Redesigning a nanobody against RsfS

The target was the bacterial ribosomal silencing factor RsfS: MAKTDAQRAEHEPAPIPDDVRGVIDAALDRKATRVTLMDLRGAGAFTDFFVICTGTNIRQVQAIADAVEEKLKAQGLRPAHVEGYDRAEWILLDYFDFIVHVFMPDTREFYSLDRLWGTAARTEMAAEVR

The starting nanobody, numbered sequentially rather than by an antibody scheme, was: QVQLQESGGGLVQPGGSLRLSCAASGSISRGGYMGWYRQAPGKQREPVAISLTESYTRYAEPVKGRFTISRDNAQNKVYLQMNSLKPEDTAVYYCWLFDVVRIDESWGQGTQVTVSS

Structure prediction before any mutation:
Amino acid sequence: MAKTDAQRAEHEPAPIPDDVRGVIDAALDRKATRVTLMDLRGAGAFTDFFVICTGTNIRQVQAIADAVEEKLKAQGLRPAHVEGYDRAEWILLDYFDFIVHVFMPDTREFYSLDRLWGTAARTEMAAEVR
Amino acid sequence: QVQLQESGGGLVQPGGSLRLSCAASGSISRGGYMGWYRQAPGKQREPVAISLTESYTRYAEPVKGRFTISRDNAQNKVYLQMNSLKPEDTAVYYCWLFDVVRIDESWGQGTQVTVSS
Repeated sequence: MAKTDAQRAEHEPAPIPDDVRGVIDAALDRKATRVTLMDLRGAGAFTDFFVICTGTNIRQVQAIADAVEEKLKAQGLRPAHVEGYDRAEWILLDYFDFIVHVFMPDTREFYSLDRLWGTAARTEMAAEVR
Repeated sequence: QVQLQESGGGLVQPGGSLRLSCAASGSISRGGYMGWYRQAPGKQREPVAISLTESYTRYAEPVKGRFTISRDNAQNKVYLQMNSLKPEDTAVYYCWLFDVVRIDESWGQGTQVTVSS
């Protein structure tokens, strides 16, 4: 693989790993809304992705988190840390290379997040914050 | 609008210790990560220690067992205790806060740590 810069479109992201796609698929299967992937690769960040999504009630938030864990367990992955499961207002699943957040609607400003991380080109402008 | 101010850097001999402090002011979400990054001359800034929750912290491999992050929520401070310092720990250390709800980063101005005989 000799050259890449001139051949890559400035808006082409690197392929999303299978495990991260699996998280997105599992969340959507449980009818999560506002599923947002934030790609932090290349920014020197402590993780590569955030996956942020929303359920409408406590049971759905828990069901989304359960589906993510079951999907990734089938792929041989276990979370390093799970927090907030019982209250389910905000569940955090830390998988080291990516972190999954599942919110109740009232605990989130979801429209602001969508605008901040809309595209890879816009992500590059936000990267100066790191 | 969160403001971060680091202190505690300086010159220390190999094997020595330093304690960095970071004071945070302004509106801070309860769901924020707090931590420390560092940037050595000519290198990209890298994570050192990230407190994802009050009880859950991730450390970069080179500092495990030598560095400890802690929080003082009453004073809105975060600390980095650095023990058994090595020349390769020489860097500017930046306090970092990430508001997961707003997806908003805040950085301190940095404090220089130099480990040299």

The site spanned target strands bearing Phe50, Trp90, Asp94 and Phe103, and a loop bearing Phe46, around which the nanobody's Pro47, Ile50, Leu52 and Trp96 gathered. Every structure and shift in binding here was computed, not measured.

We began by changing the nanobody's Tyr33 to Asp. This CDR1 tyrosine lay against the target's Phe46, Phe50, Leu92 and Ile99 and hydrogen-bonded to its His101. The change was predicted to diminish binding. Aspartate kept the bond but lost the packing, and the nanobody shifted, probably because a small charged group covered this greasy patch poorly.

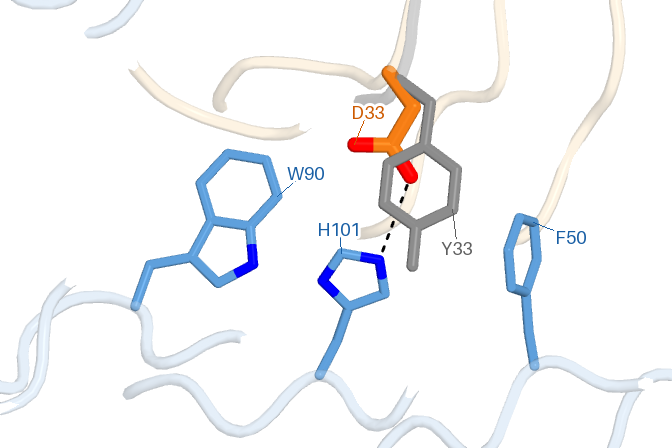
Tyr33 (gray, overlaid on the new pose) to Asp (orange), with target Phe50, Trp90 and His101 (blue). Here and below, any dashes link polar atoms that lie close in one sampled model; a bond that most other predictions lack is treated as absent in the text.

Back on the starting design, we changed Asp104 to Glu, at a CDR3 position with no lasting target contact. The result was a predicted gain, and this became the best design so far. Glutamate found no steady partner either, so the contacts did not explain it.

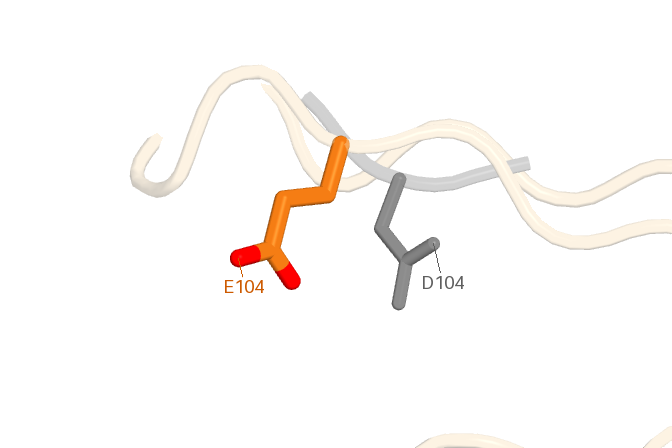
Asp104 to Glu, with no target residue close enough to draw.

Next came Tyr56 to Leu in CDR2, where tyrosine rested on the target's His81 and Asp94 and hydrogen-bonded to the latter. A predicted loss followed, so tyrosine stayed. Leucine touched the same residues without the bond, suggesting that a purely nonpolar group suited this polar spot less well.

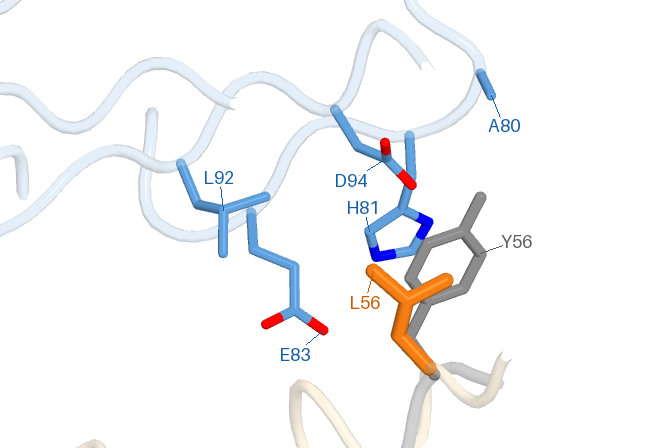
Tyr56 to Leu, beside target His81 and Asp94.

We then combined Tyr33 to His, Thr57 to Ser and Phe98 to Met. Tyrosine touched the target's Phe46, Phe50, Ile99 and His101, phenylalanine met its Met38 and Phe50, and threonine had no steady partner. This step was predicted to boost binding, and all three changes were carried forward. Histidine sat against target Phe50 and Trp90, still bonding to His101, while methionine kept phenylalanine's partners and serine stayed free. A compact ring may have preserved packing that aspartate could not, though no single change could be credited.

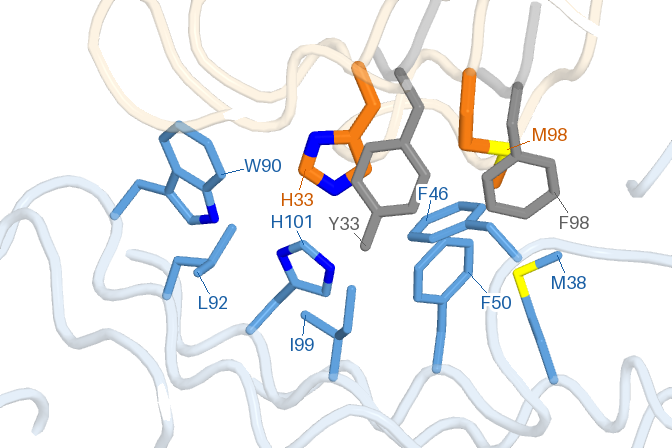
Tyr33 to His and Phe98 to Met, with target Met38, Phe50, Trp90 and His101.

In CDR3 we changed Val101 to Tyr, replacing a residue that touched the target's Phe103 and Arg108. This brought a predicted gain and a new best design so far. Tyrosine lay along target Phe103, Pro105 and Asp106, hydrogen-bonding to Arg34 and the Asp106 backbone. Its reach and polar tip probably helped. The nanobody's Arg30 also engaged that loop, although its His33 and Tyr37 lost hydrogen bonds.

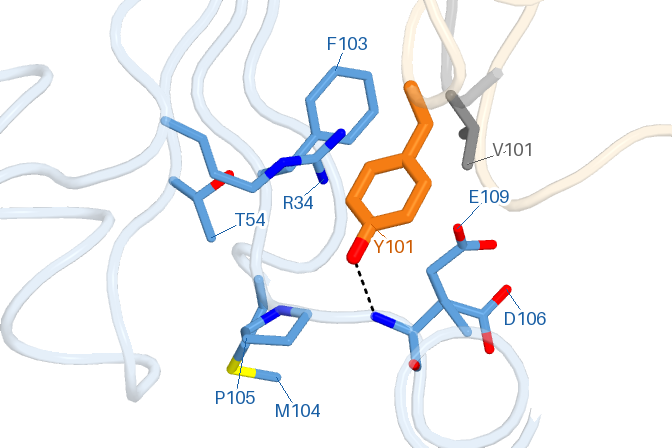
Val101 to Tyr, with target Arg34, Phe103, Pro105 and Asp106.

The next step joined Arg30 to Lys, Met98 to Phe and Tyr101 to Ala. Arginine and tyrosine held the target's stretch from Phe103 to Asp106, and methionine met its Met38 and Phe50. Binding was predicted to diminish. The nanobody moved, lysine found no stable partner, and phenylalanine kept only target Phe50. Alanine touched target Phe103 and Tyr111 without tyrosine's hydrogen bonds, plausibly part of the cost.

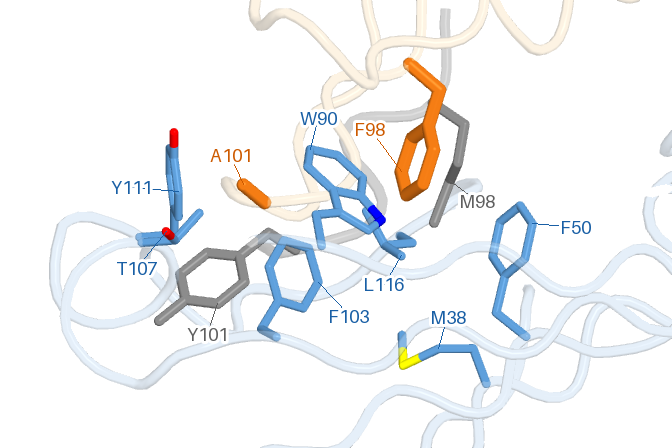
Tyr101 to Ala and Met98 to Phe, near target Phe50, Phe103 and Tyr111.

Returning to the best design so far, we changed Tyr56 to Lys, again replacing the ring on target His81 and Asp94. The predicted loss was large. No reliable binding arrangement emerged, so the cause stayed unclear, but a nearby carboxylate was evidently no guarantee that a positive charge would fit.

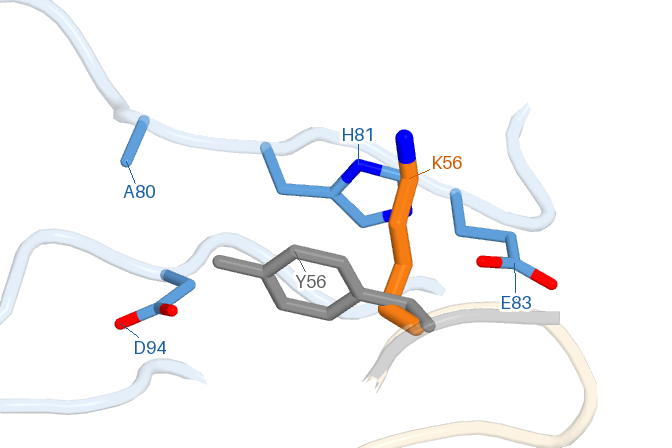
Tyr56 to Lys, overlaid on the earlier pose beside target His81 and Asp94.

Then came Gly31 to Pro, Thr53 to Leu and Ile103 to Met. On the target, glycine grazed Trp90 and Phe103, threonine hydrogen-bonded to Glu83, and isoleucine covered Thr36, Met38 and Ile52. Together they were predicted to diminish binding sharply. Methionine kept isoleucine's partners and proline brushed target Trp90, while leucine traded the hydrogen bond for added packing. That trade, or proline's constraint on CDR1, may have been responsible.

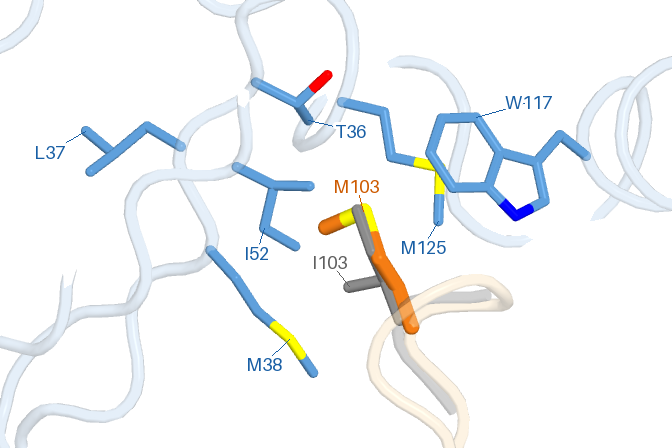
Ile103 to Met, against target Thr36, Met38 and Ile52.

Within CDR3 we tried Met98 to Thr, Val100 to Phe and Arg102 to Lys. Methionine touched target Met38 and Phe50, valine touched target Ile52, His101 and Phe103, and arginine had no regular partner. A large predicted loss resulted. Phenylalanine added target Phe50 and Trp90, threonine lost Met38, and lysine remained free. The nanobody shifted, perhaps pushed by the bulkier ring.

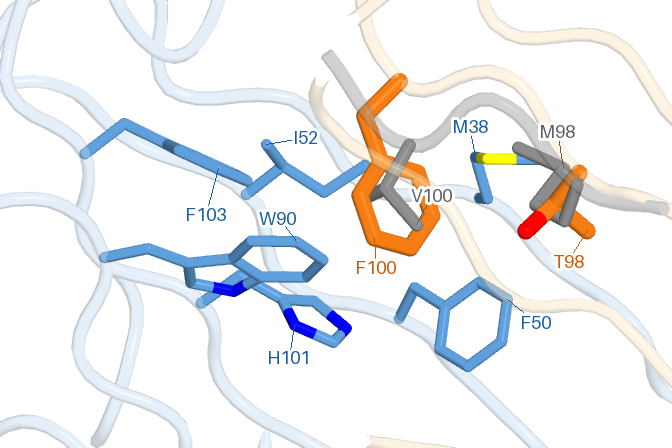
Val100 to Phe and Met98 to Thr, with the old binder overlaid on the new pose near target Met38, Phe50 and Trp90.

We next changed Arg30 to Leu. Arginine formed a salt bridge with target Glu89 and bonded to the backbone of target Met104 and Pro105. Predicted binding was essentially unchanged, and arginine stayed. Leucine settled against target Glu89, Trp90 and Phe103, so nonpolar packing may have offset the missing polar bonds.

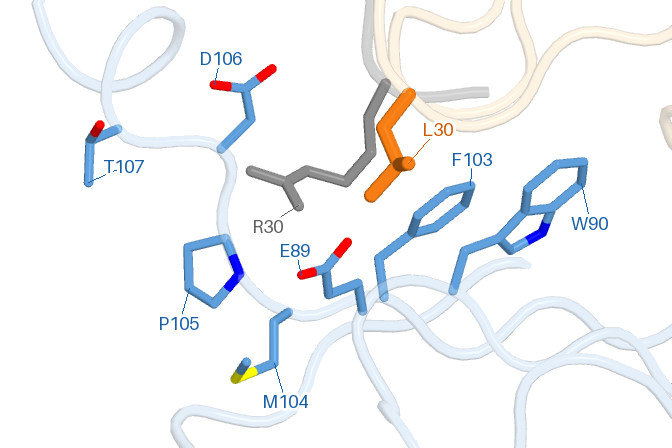
Arg30 to Leu, with target Glu89, Trp90 and Phe103.

Another step combined Ile50 to Val, Arg58 to Lys and Ile103 to Leu. The isoleucines touched target Phe46 and the Met38 patch, respectively, while arginine paired with target Asp94 and bonded to the Phe46 and Phe96 backbone. The prediction held about level, and none was adopted. Valine kept its contact, leucine only grazed its patch, and lysine lost the backbone bonds but retained the salt bridge, which perhaps sufficed.

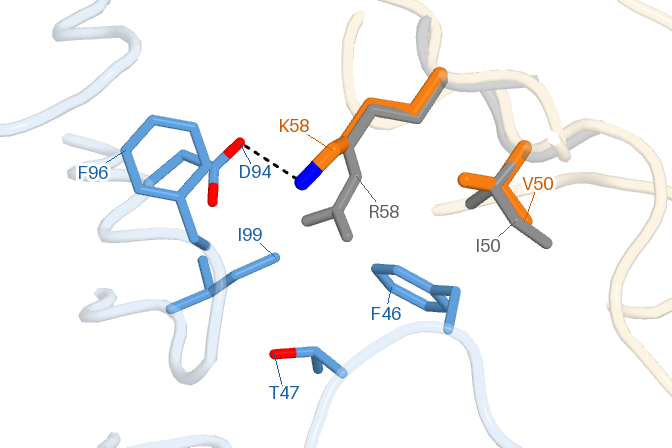
Arg58 to Lys and Ile50 to Val, near target Phe46, Asp94 and Phe96.

We then tried Ser29 to Asn, Tyr101 to Phe and Ile103 to Val. On the target, serine brushed Asp106, tyrosine bonded to Arg34 and Asp106, and isoleucine covered Thr36, Met38 and Ile52. The outcome was a predicted loss. Asparagine met target Tyr111, phenylalanine lay among target Trp90, Phe103, Thr107 and Tyr111, and valine kept only Met38. The missing hydroxyl and the shorter valine could both have contributed.

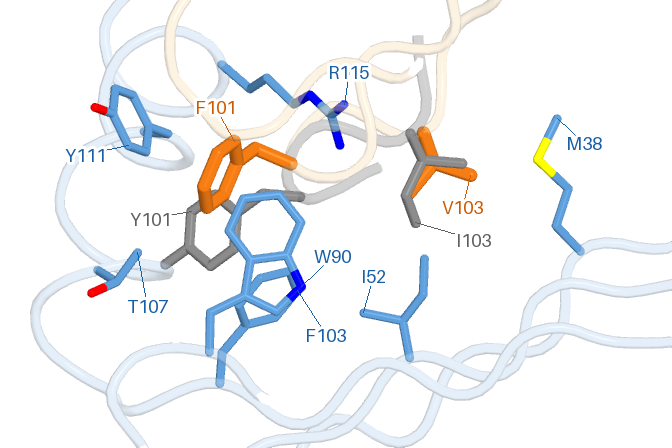
Tyr101 to Phe and Ile103 to Val, with target Met38, Trp90, Phe103 and Tyr111.

Changing Arg58 to Met replaced the partner of target Asp94 and the Phe46 and Phe96 backbone. This was predicted to diminish binding greatly, and the nanobody could not be placed with confidence. Since lysine had been tolerated alongside other changes, positive charge probably mattered here.

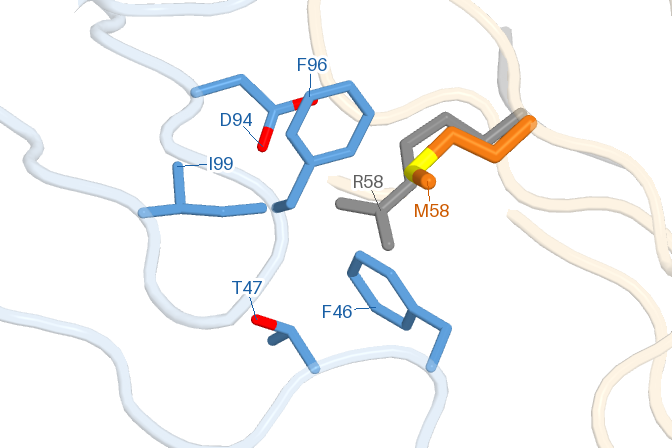
Arg58 to Met, overlaid on the earlier pose near target Phe46, Asp94 and Phe96.

We also changed Tyr56 to Asp, where the ring met target His81 and Asp94. Predicted binding hardly moved, and tyrosine was retained. Aspartate still touched His81 but sat near the like charge of Asp94. The contacts did not explain why it fared better than leucine or lysine.

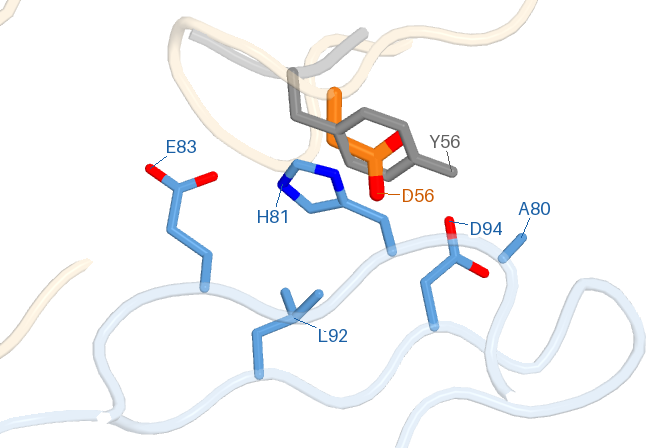
Tyr56 to Asp, beside target His81 and Asp94.

Next we combined His33 to Thr, Leu52 to Trp and Trp96 to Phe. Histidine touched target Phe50, Trp90 and His101, while leucine and tryptophan both met target Phe46. The predicted loss was severe, leaving no dependable structure to inspect. Reshaping these side chains together may have spoiled the hydrophobic fit.

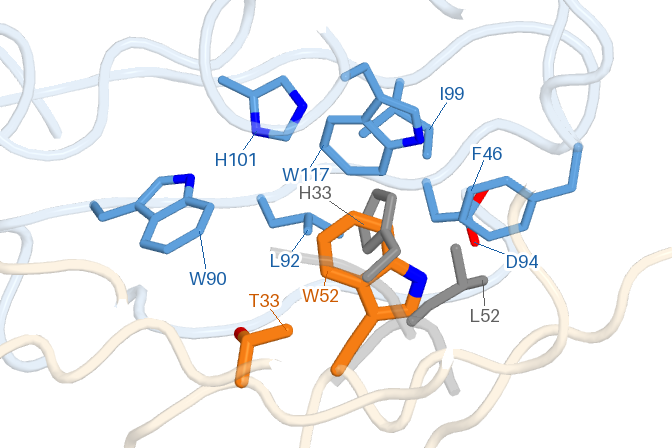
Leu52 to Trp and His33 to Thr, with target Phe46, Trp90 and His101.

The best design overall carried Tyr33 to His, Thr57 to Ser, Phe98 to Met, Val101 to Tyr and Asp104 to Glu, with a confidently modelled interface and a large predicted gain over the start.

Its sequence was: QVQLQESGGGLVQPGGSLRLSCAASGSISRGGHMGWYRQAPGKQREPVAISLTESYSRYAEPVKGRFTISRDNAQNKVYLQMNSLKPEDTAVYYCWLMDVYRIEESWGQGTQVTVSS

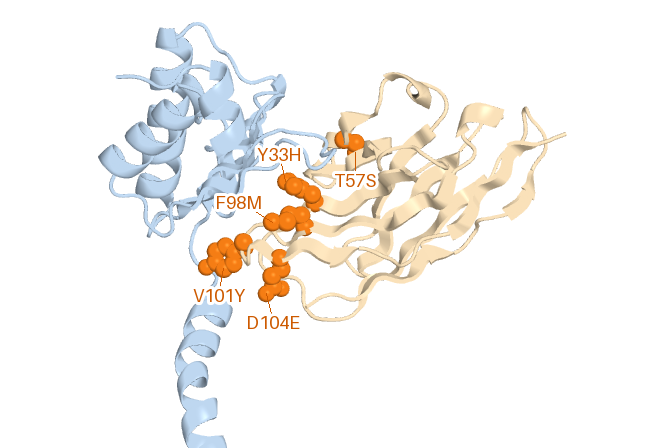
The final complex, with the target pale blue, the nanobody pale orange and its changed side chains as orange spheres.

For this target, the predictions favored nonpolar nanobody residues at 47, 50, 52 and 96 around target Phe46, a ring at 33, and moderately sized hydrophobic side chains at 98, 100 and 103 across the strands. Around that core they favored a positive charge at 58 facing target Asp94, tyrosine at 101, tyrosine or aspartate at 56 and, less certainly, a hydroxyl at 53. Position 30 accepted arginine or leucine. They argued against aspartate at 33, leucine or lysine at 56, methionine at 58 and, judging only from combined changes, bulky rings at 52 or 100.